The target was RNA 2',3'-cyclic phosphodiesterase from Aminivibrio, possibly just one domain of it: MSGAVVRSFVCIPLPEAVKRTVEKQTAVTCREYPGLKWVGKELYHITLKFCGEHPVSVLEKFRKKAEYFISVNRPGTIRLRLGVPGAFPGLDRARTFFVGVEGETGKLEQLASLVESAASAAGMEKESRPFHPHVTLARTRRPERLELPSFTMDKPVEWDAKTILWLKSELRPWGAEYSTLQEWPLL

The starting design was a 67-residue minibinder: MTEEEARLLLEELGVDTDALARALGLSPSDPRFLELVWDAFLEETDGREDPEEAIRRRREYLARRRR

This is the structural model for those sequences.
């Protein structure tokens, strides 16, 4: 009986040097809030779309649509920069602690919209929240008031995004594990 | 969070609770399972959707369907 679903999302990976910088910049805040579920640096990314749980047939439709849309639109590389820390939905009742992403965010939003169009054509649900690019650093168990972090990036951290990844997120007893379903170069 | 609340969150995500629990080797009432569900919801929504509000919304939806 086929009922298997695959949990997946599409993201911009971070270069290793950027991951190390973010990890270093979060160290003080990590000591201030040791009870949060801190994300390991190897898992840092910028989500373009969380696809959710879908059967393989939907995933294969999405793969074809995304490959086609990327080939036709040729989005090109995107210059990005680390922004400021924040929390969703806000600092008073924080669920997610993150660092924002700046730079050519208009191009990044166009890329996210392109991915969304491919997903919709495959039968996935539309994302209704405004695009707000970020790198998740930690999650909370309960709504938690966070003071605006003393955490501050010392120097601008910039890079060129050259690929997007489509990752499988498999839930394990110890947390989510990621594996690559597809990589698409932006050039 | 209770098992009932975790089931409601997973319904919001379109995930079969018992199938997931079996795959993980955990009871749906196990605190570790409940923690994983909470984390999965926050990962999927980036914490931009309040789990408590999602639970409330799902309860209201189910109540209307029973009428």
């Amino acid at each position: 009986m086929s009922g298997a679903v695959v949990r997946s999302f599409v993201c911009i990976p971070l270069p290793e040097a950027v991951k190390r910088t973010v990890e270093k910049q979060t160290a003080v805040t990590c000591r201030e809030y040791p009870g949060l579920k801190w994300v390991g640096k190897e898992l840092y990314h910028i989500t373009l779309k969380f696809c959710g749980e879908h059967p393989v047939s939907v995933l294969e439709k999405f793969r074809k649509k995304a490959e086609y849309f990327i080939s036709v639109n040729r989005p090109g590389t995107i210059r990005l920069r680390l922004g400021v820390p924040g929390a969703f939905p806000g600092l008073d009742r924080a669920r997610t602690f993150f660092v924002g992403v700046e730079g050519e965010t208009g191009k990044l939003e166009q890329l996210a919209s392109l991915v969304e169009s491919a997903a919709s054509a495959a039968g996935m649900e539309k994302e209704s929240r405004p695009f707000h690019p970020h790198v998740t650093l930690a999650r909370t168990r309960r709504p938690e008031r966070l003071e605006l972090p003393s955490f501050t990036m010392d120097k601008p951290v910039e890079w060129d995004a050259k690929t997007i990844l489509w990752l499988k997120s498999e839930l394990r007893p110890w947390g989510a594990e990621y594996s690559t379903l597809q990589e698409w170069p932006l050039l | 969070m209770t098992e009932e609340e975790a089931r409601l969150l997973l319904e919001e995500l379109g995930v079969d609770t018992d199938a997931l629990a079996r795959a993980l080797g955990l009871s749906p009432s196990d605190p570790r399972f409940l923690e994983l569900v909470w984390d999965a919801f926050l990962e999927e929504t980036d914490g931009r959707e309040d789990p408590e509000e999602a639970i409330r919304r799902r309860r209201e939806y189910l109540a209307r369907r029973r009428r």

The site lay largely on the target's β-strands and was rich in positive charge, with R7, R95 and R139 on strands and K37, R129 and R141 in loops. Among these sat the target's F50, F88, H134 and L171, along with the acidic E53. The binder met this surface mainly through helix 3 and the loop after it, helped by helices 2 and 4. Nothing was measured in a lab: all structures and binding outcomes here were computed. Each mutant was built from, and compared with, the current lead, which at first was the starting design.

The first mutant was E43Y/T45V/R48L. E43, in helix 3, had formed a salt bridge with the target's R7, hydrogen-bonded to Y178 and rested against F50 and R139. T45 had grazed the target's R129, while R48, in the loop, had lain against F88 and R129 and hydrogen-bonded to the backbone of P130. The mutant ranked far lower and could not be placed reliably on the target. Trading polar groups for more hydrophobic ones probably suited this charged surface poorly.

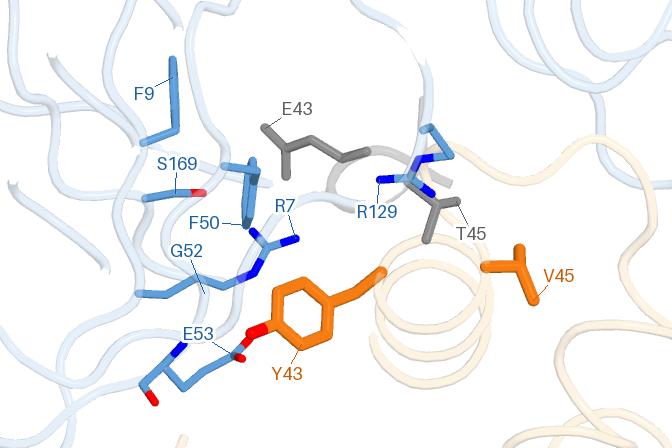
E43Y and T45V, laid onto the starting pose near the target's R7, F50 and R129, with old side chains in gray, new ones in orange and target residues in blue. In every panel, a dashed line is a polar contact in that particular model; the text follows the consensus of the predictions, so the two can differ.

Next came E44D/R48E/E49S, which changed R48 and two glutamates. E44 had paired with the target's R7 and touched F50, close to the like-charged E53, and E49 had paired with the target's R129. Predicted binding was much weaker, and no dependable binding mode emerged. Aspartate is a carbon shorter than glutamate and serine is uncharged, so both salt bridges may have suffered.

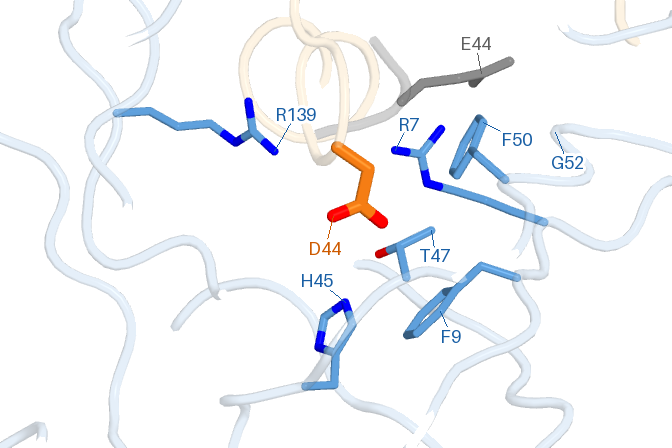
E44D, with the target's R7, F9, F50 and R139.

E44R, on its own, reversed the charge that had faced the target's R7. It was a poorer predicted binder. The arginine stayed against the target's F50, reached G52 and formed a salt bridge with E53, but the one to R7 was gone. Elsewhere, binder E49 lost its pairing with R129, and W38 and D46 lost close contact with R95 and H134 respectively. The new ion pair apparently did not make up for these losses.

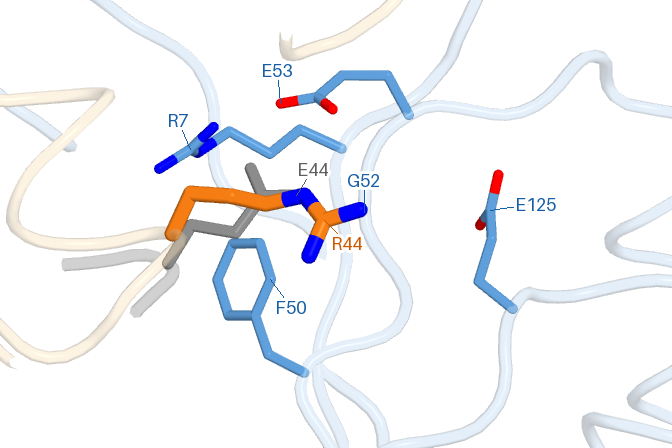
E44R, with the target's R7, F50, G52 and E53.

R48K/E49P/P51M altered the two loop residues beside the target's R129, plus a proline in helix 4 that had leaned on the target's R95. It ranked far below the current lead, with its position on the target uncertain. Moving a proline changes which shapes a backbone can adopt, so the loop may have been distorted.

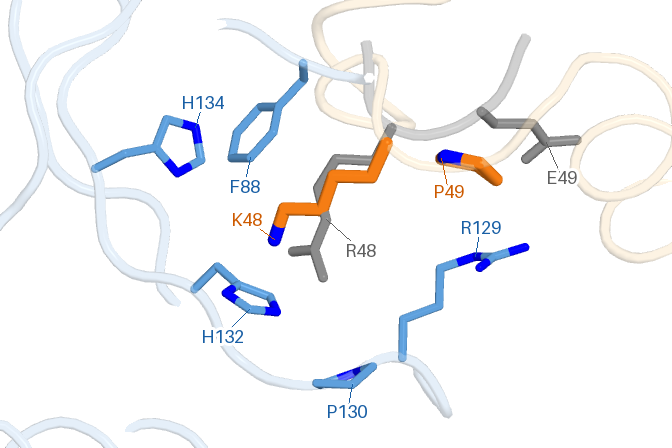
R48K and E49P, with the target's F88, R129 and P130.

In W38Y/A40E/T45Y/P51Q, the tryptophan had lain against the target's R95 and R141 and hydrogen-bonded to the backbone of T140. A40 had touched the target's L171 and made a backbone hydrogen bond to R7, while T45 and P51 had sat by R129 and R95. This was a much poorer predicted binder, with no trustworthy complex to inspect. A smaller ring at 38 or a charge beside the target's leucine could each have been costly.

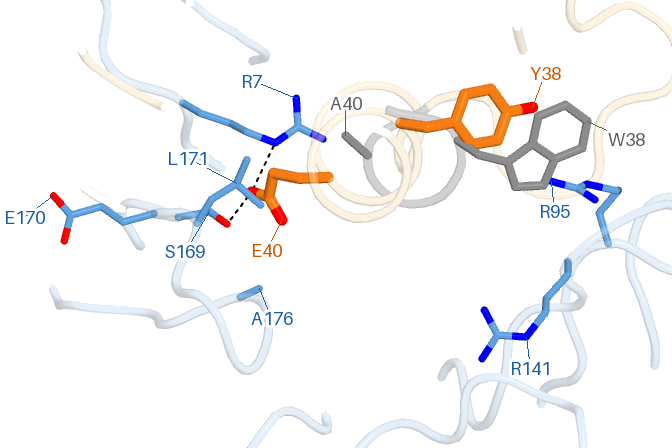
A40E and W38Y, with the target's R7, R95, R141 and L171.

E43D/E44K/D46E/R48I changed both glutamates facing the target's R7, along with R48 and D46. The loop residue D46 had hydrogen-bonded to the target's H134 and made a backbone hydrogen bond to T96. The result ranked far lower, and its docking was unresolved. A shortened acid and a lysine would plausibly make poor partners for R7, though the loop mutations could also have been responsible.

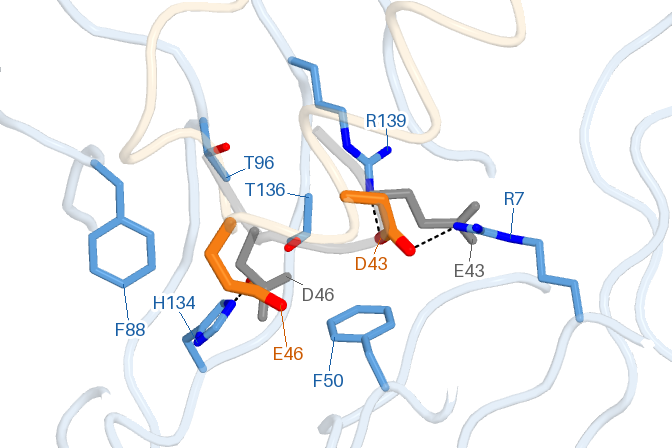
D46E and E43D, with the target's R7, T96, H134 and R139.

E43H/E44M/E52M replaced the same pair of glutamates and also E52, which had formed salt bridges from helix 4 to the target's R93 and R95. Predicted binding came out far weaker. H43 touched the target's F9 and F50, M44 touched F50 and made a backbone hydrogen bond to R129, and M52 found no steady partner. The binder shifted, losing contacts from V15, L20 and W38. Contact with aromatic rings seemed a poor substitute for the missing salt bridges.

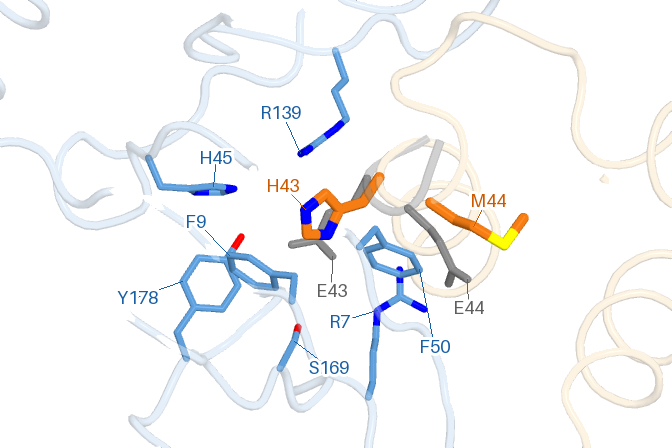
E43H and E44M, with the target's R7, F9 and F50.

A23R/L36R/A40M put longer side chains at three positions. A23, in helix 2, had made no lasting contact, L36 had touched the target's P173, and A40 had sat by L171 and R7. The mutant ranked higher and became the current lead.

R23 formed a salt bridge with the target's E53. R36 lay along L171 and P173 and hydrogen-bonded to the P173 backbone, despite the target's positive K37 nearby. M40 kept its backbone hydrogen bond and nestled against both R7 and L171. Binder E43 also gained a hydrogen bond to S169 while losing contact with R139, and E44 was no longer close to E53. The longer side chains probably filled out the interface, but the gain could not be assigned to any one of them.

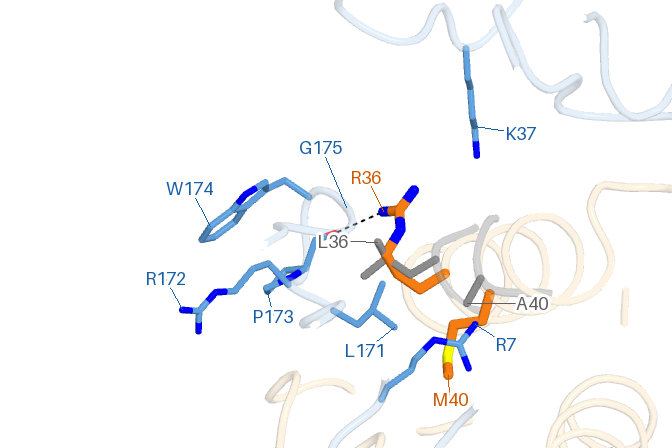
L36R and A40M, with the target's R7, K37, L171 and P173.

R23L/M40L/E43K/E44H changed two of those new residues, which had contacted the target's E53, R7 and L171, together with both glutamates paired with R7. It was a far poorer predicted binder and had no convincing placement. Removing the partner of E53 while bringing a lysine toward R7 likely spoiled the charge match.

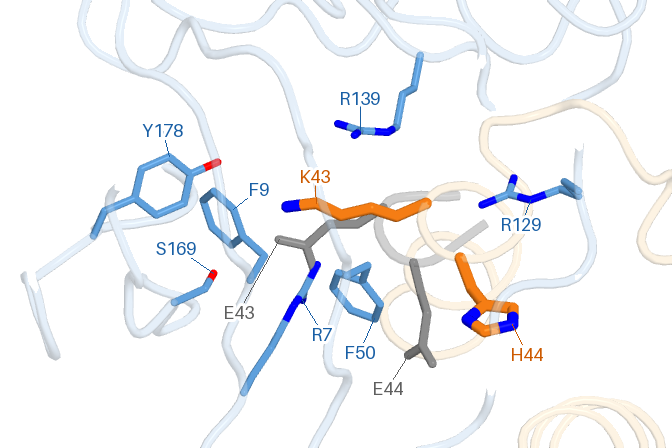
E43K and E44H, with the target's R7, F50, S169 and Y178.

In V15K/L20I/D39Y/R48D, the original residues had touched the target's E53, L171, K37 and the F88/R129 patch respectively, with D39 forming a salt bridge. Predicted binding was weaker. K15 paired with E53 and D48 with R129, but position 48 gave up F88 and the hydrogen bond to P130. I20 only brushed L171, and Y39 spread over K37, R139 and R141, while both D39's and E35's salt bridges to K37 disappeared. As with E44R, new ion pairs seemed not to repay the contacts they displaced.

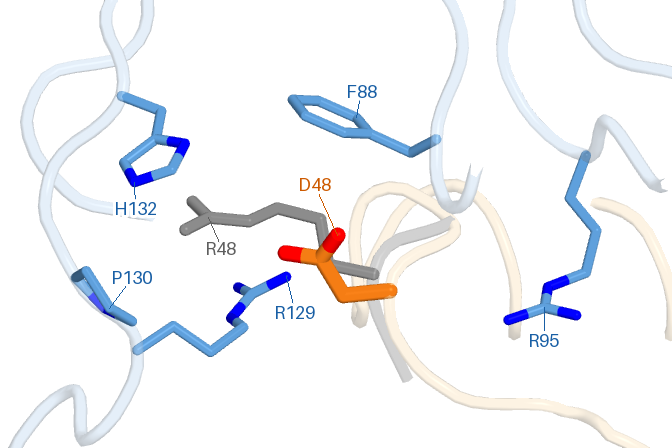
R48D, with the target's F88, R95, R129 and P130.

V15I/L42F/D50G involved a valine against the target's E53, a leucine against R95 and R139, and an aspartate that by now only skimmed R95. It ranked lower. F42 kept the same neighbors and G50 remained marginal, but I15 hardly reached E53. Binder R23 lost its salt bridge, and W38 came away from the target's R141. The bulkier side chains may have nudged these neighbors out of place.

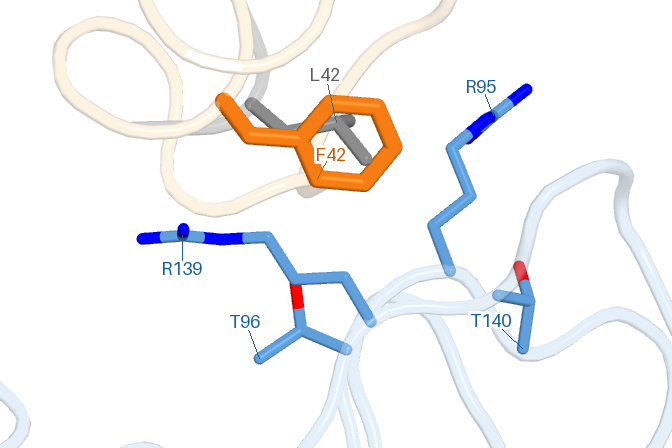
L42F, with the target's R95, T96, R139 and T140.

L20I/E35Q/E44D/D46Y changed a leucine touching the target's L171 and three acids. E35 had paired with the target's K37 and R141, E44 with R7, and D46 had hydrogen-bonded to T96, H134 and T136. The mutant fell far down the ranking, with no well-defined bound arrangement. One plausible cause was that tyrosine was too large for the polar spot aspartate had occupied.

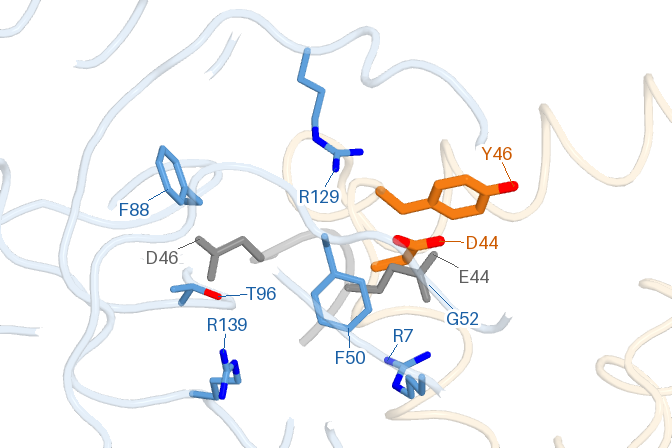
E44D and D46Y, laid onto the current lead's pose near the target's R7, F50, F88 and T96.

E44Q swapped an acid for an amide where the glutamate had paired with the target's R7 and touched F50. It was a better predicted binder and took over as the current lead. Glutamine kept the F50 contact and hydrogen-bonded to R7 in place of the salt bridge. Position 44 therefore did not need a negative charge. With E43 already paired to R7, a neutral group of similar length may have eased crowding between acids without bringing in the positive charge of E44R.

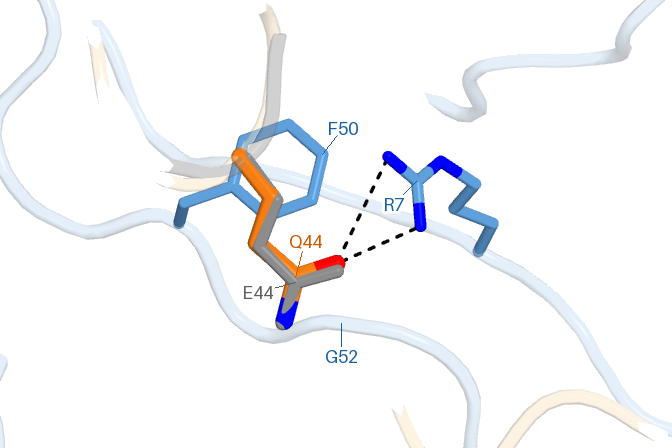
E44Q, with the target's R7, F50 and G52.

G14I/L24I/D46N/D50E followed. G14 and D50 had been in faint contact with the target's E53 and R95, L24 had covered L171, R172 and P173, and D46 had engaged F88, T96 and H134. Predicted binding was much weaker. N46 held on to F88 and T96 but lost H134, I24 lost P173, and I14 had no steady partner. E50 gained a salt bridge to R95, while binder E35 lost its bridge to K37. The H134 hydrogen bond may have mattered, as may the flexibility of glycine at 14.

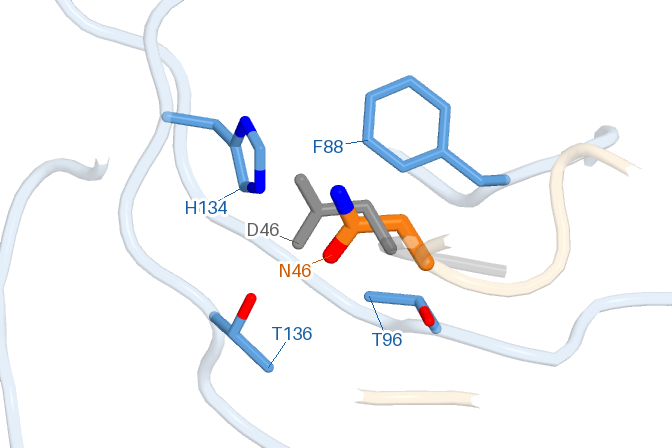
D46N, with the target's F88, T96, H134 and T136.

L13I/T17A/E35D/F41W lay mostly away from the target. L13 had scarcely reached the target's R7, T17 and F41 had no regular contacts, and E35 had paired with K37 and R141. The mutant ranked higher and became the current lead. D35 kept only the K37 salt bridge, and the other three stayed peripheral. Binder E43 lost its hydrogen bond to Y178, and W38 lost contact with P143. These contacts did not explain the gain, which may have arisen within the binder's own fold.

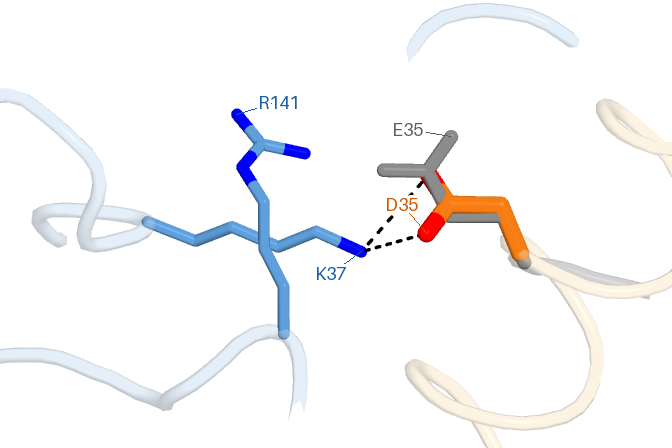
E35D, with the target's K37 and R141.

That design was the best overall, ranking far above the start with a confidently predicted interface. It carried L13I/T17A/A23R/E35D/L36R/A40M/F41W/E44Q: MTEEEARLLLEEIGVDADALARRLGLSPSDPRFLDRVWDMWLEQTDGREDPEEAIRRRREYLARRRR

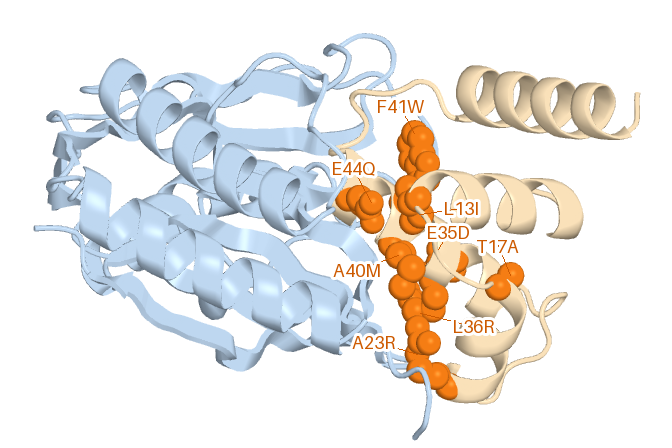
The final complex, with the target in pale blue, the binder in pale orange and side chains that differ from the start as orange spheres.

For this target, the predictions favored an interface carried by helix 3 and the following loop. At the center, they favored glutamate at binder position 43 to pair with the target's R7, and neutral glutamine at 44 to hydrogen-bond to it and touch F50. In the loop, they favored aspartate at 46 for H134 and arginine at 48 to lie against F88 and reach the P130 backbone. Every mutant that altered 43, 46 or 48 ranked lower, although these positions were never changed alone.

Around that center, the best-ranked design used acids at 35 and 39 for the target's K37, tryptophan at 38 and leucine at 42 against its arginines, and arginine at 23 for E53. Binder L24, R36 and M40 supplied long or hydrophobic side chains around the target's L171 and P173. The predictions argued against a positive charge at 44, stripping the acid from 43, reworking the loop, and chasing new salt bridges at the expense of existing close contacts and hydrogen bonds.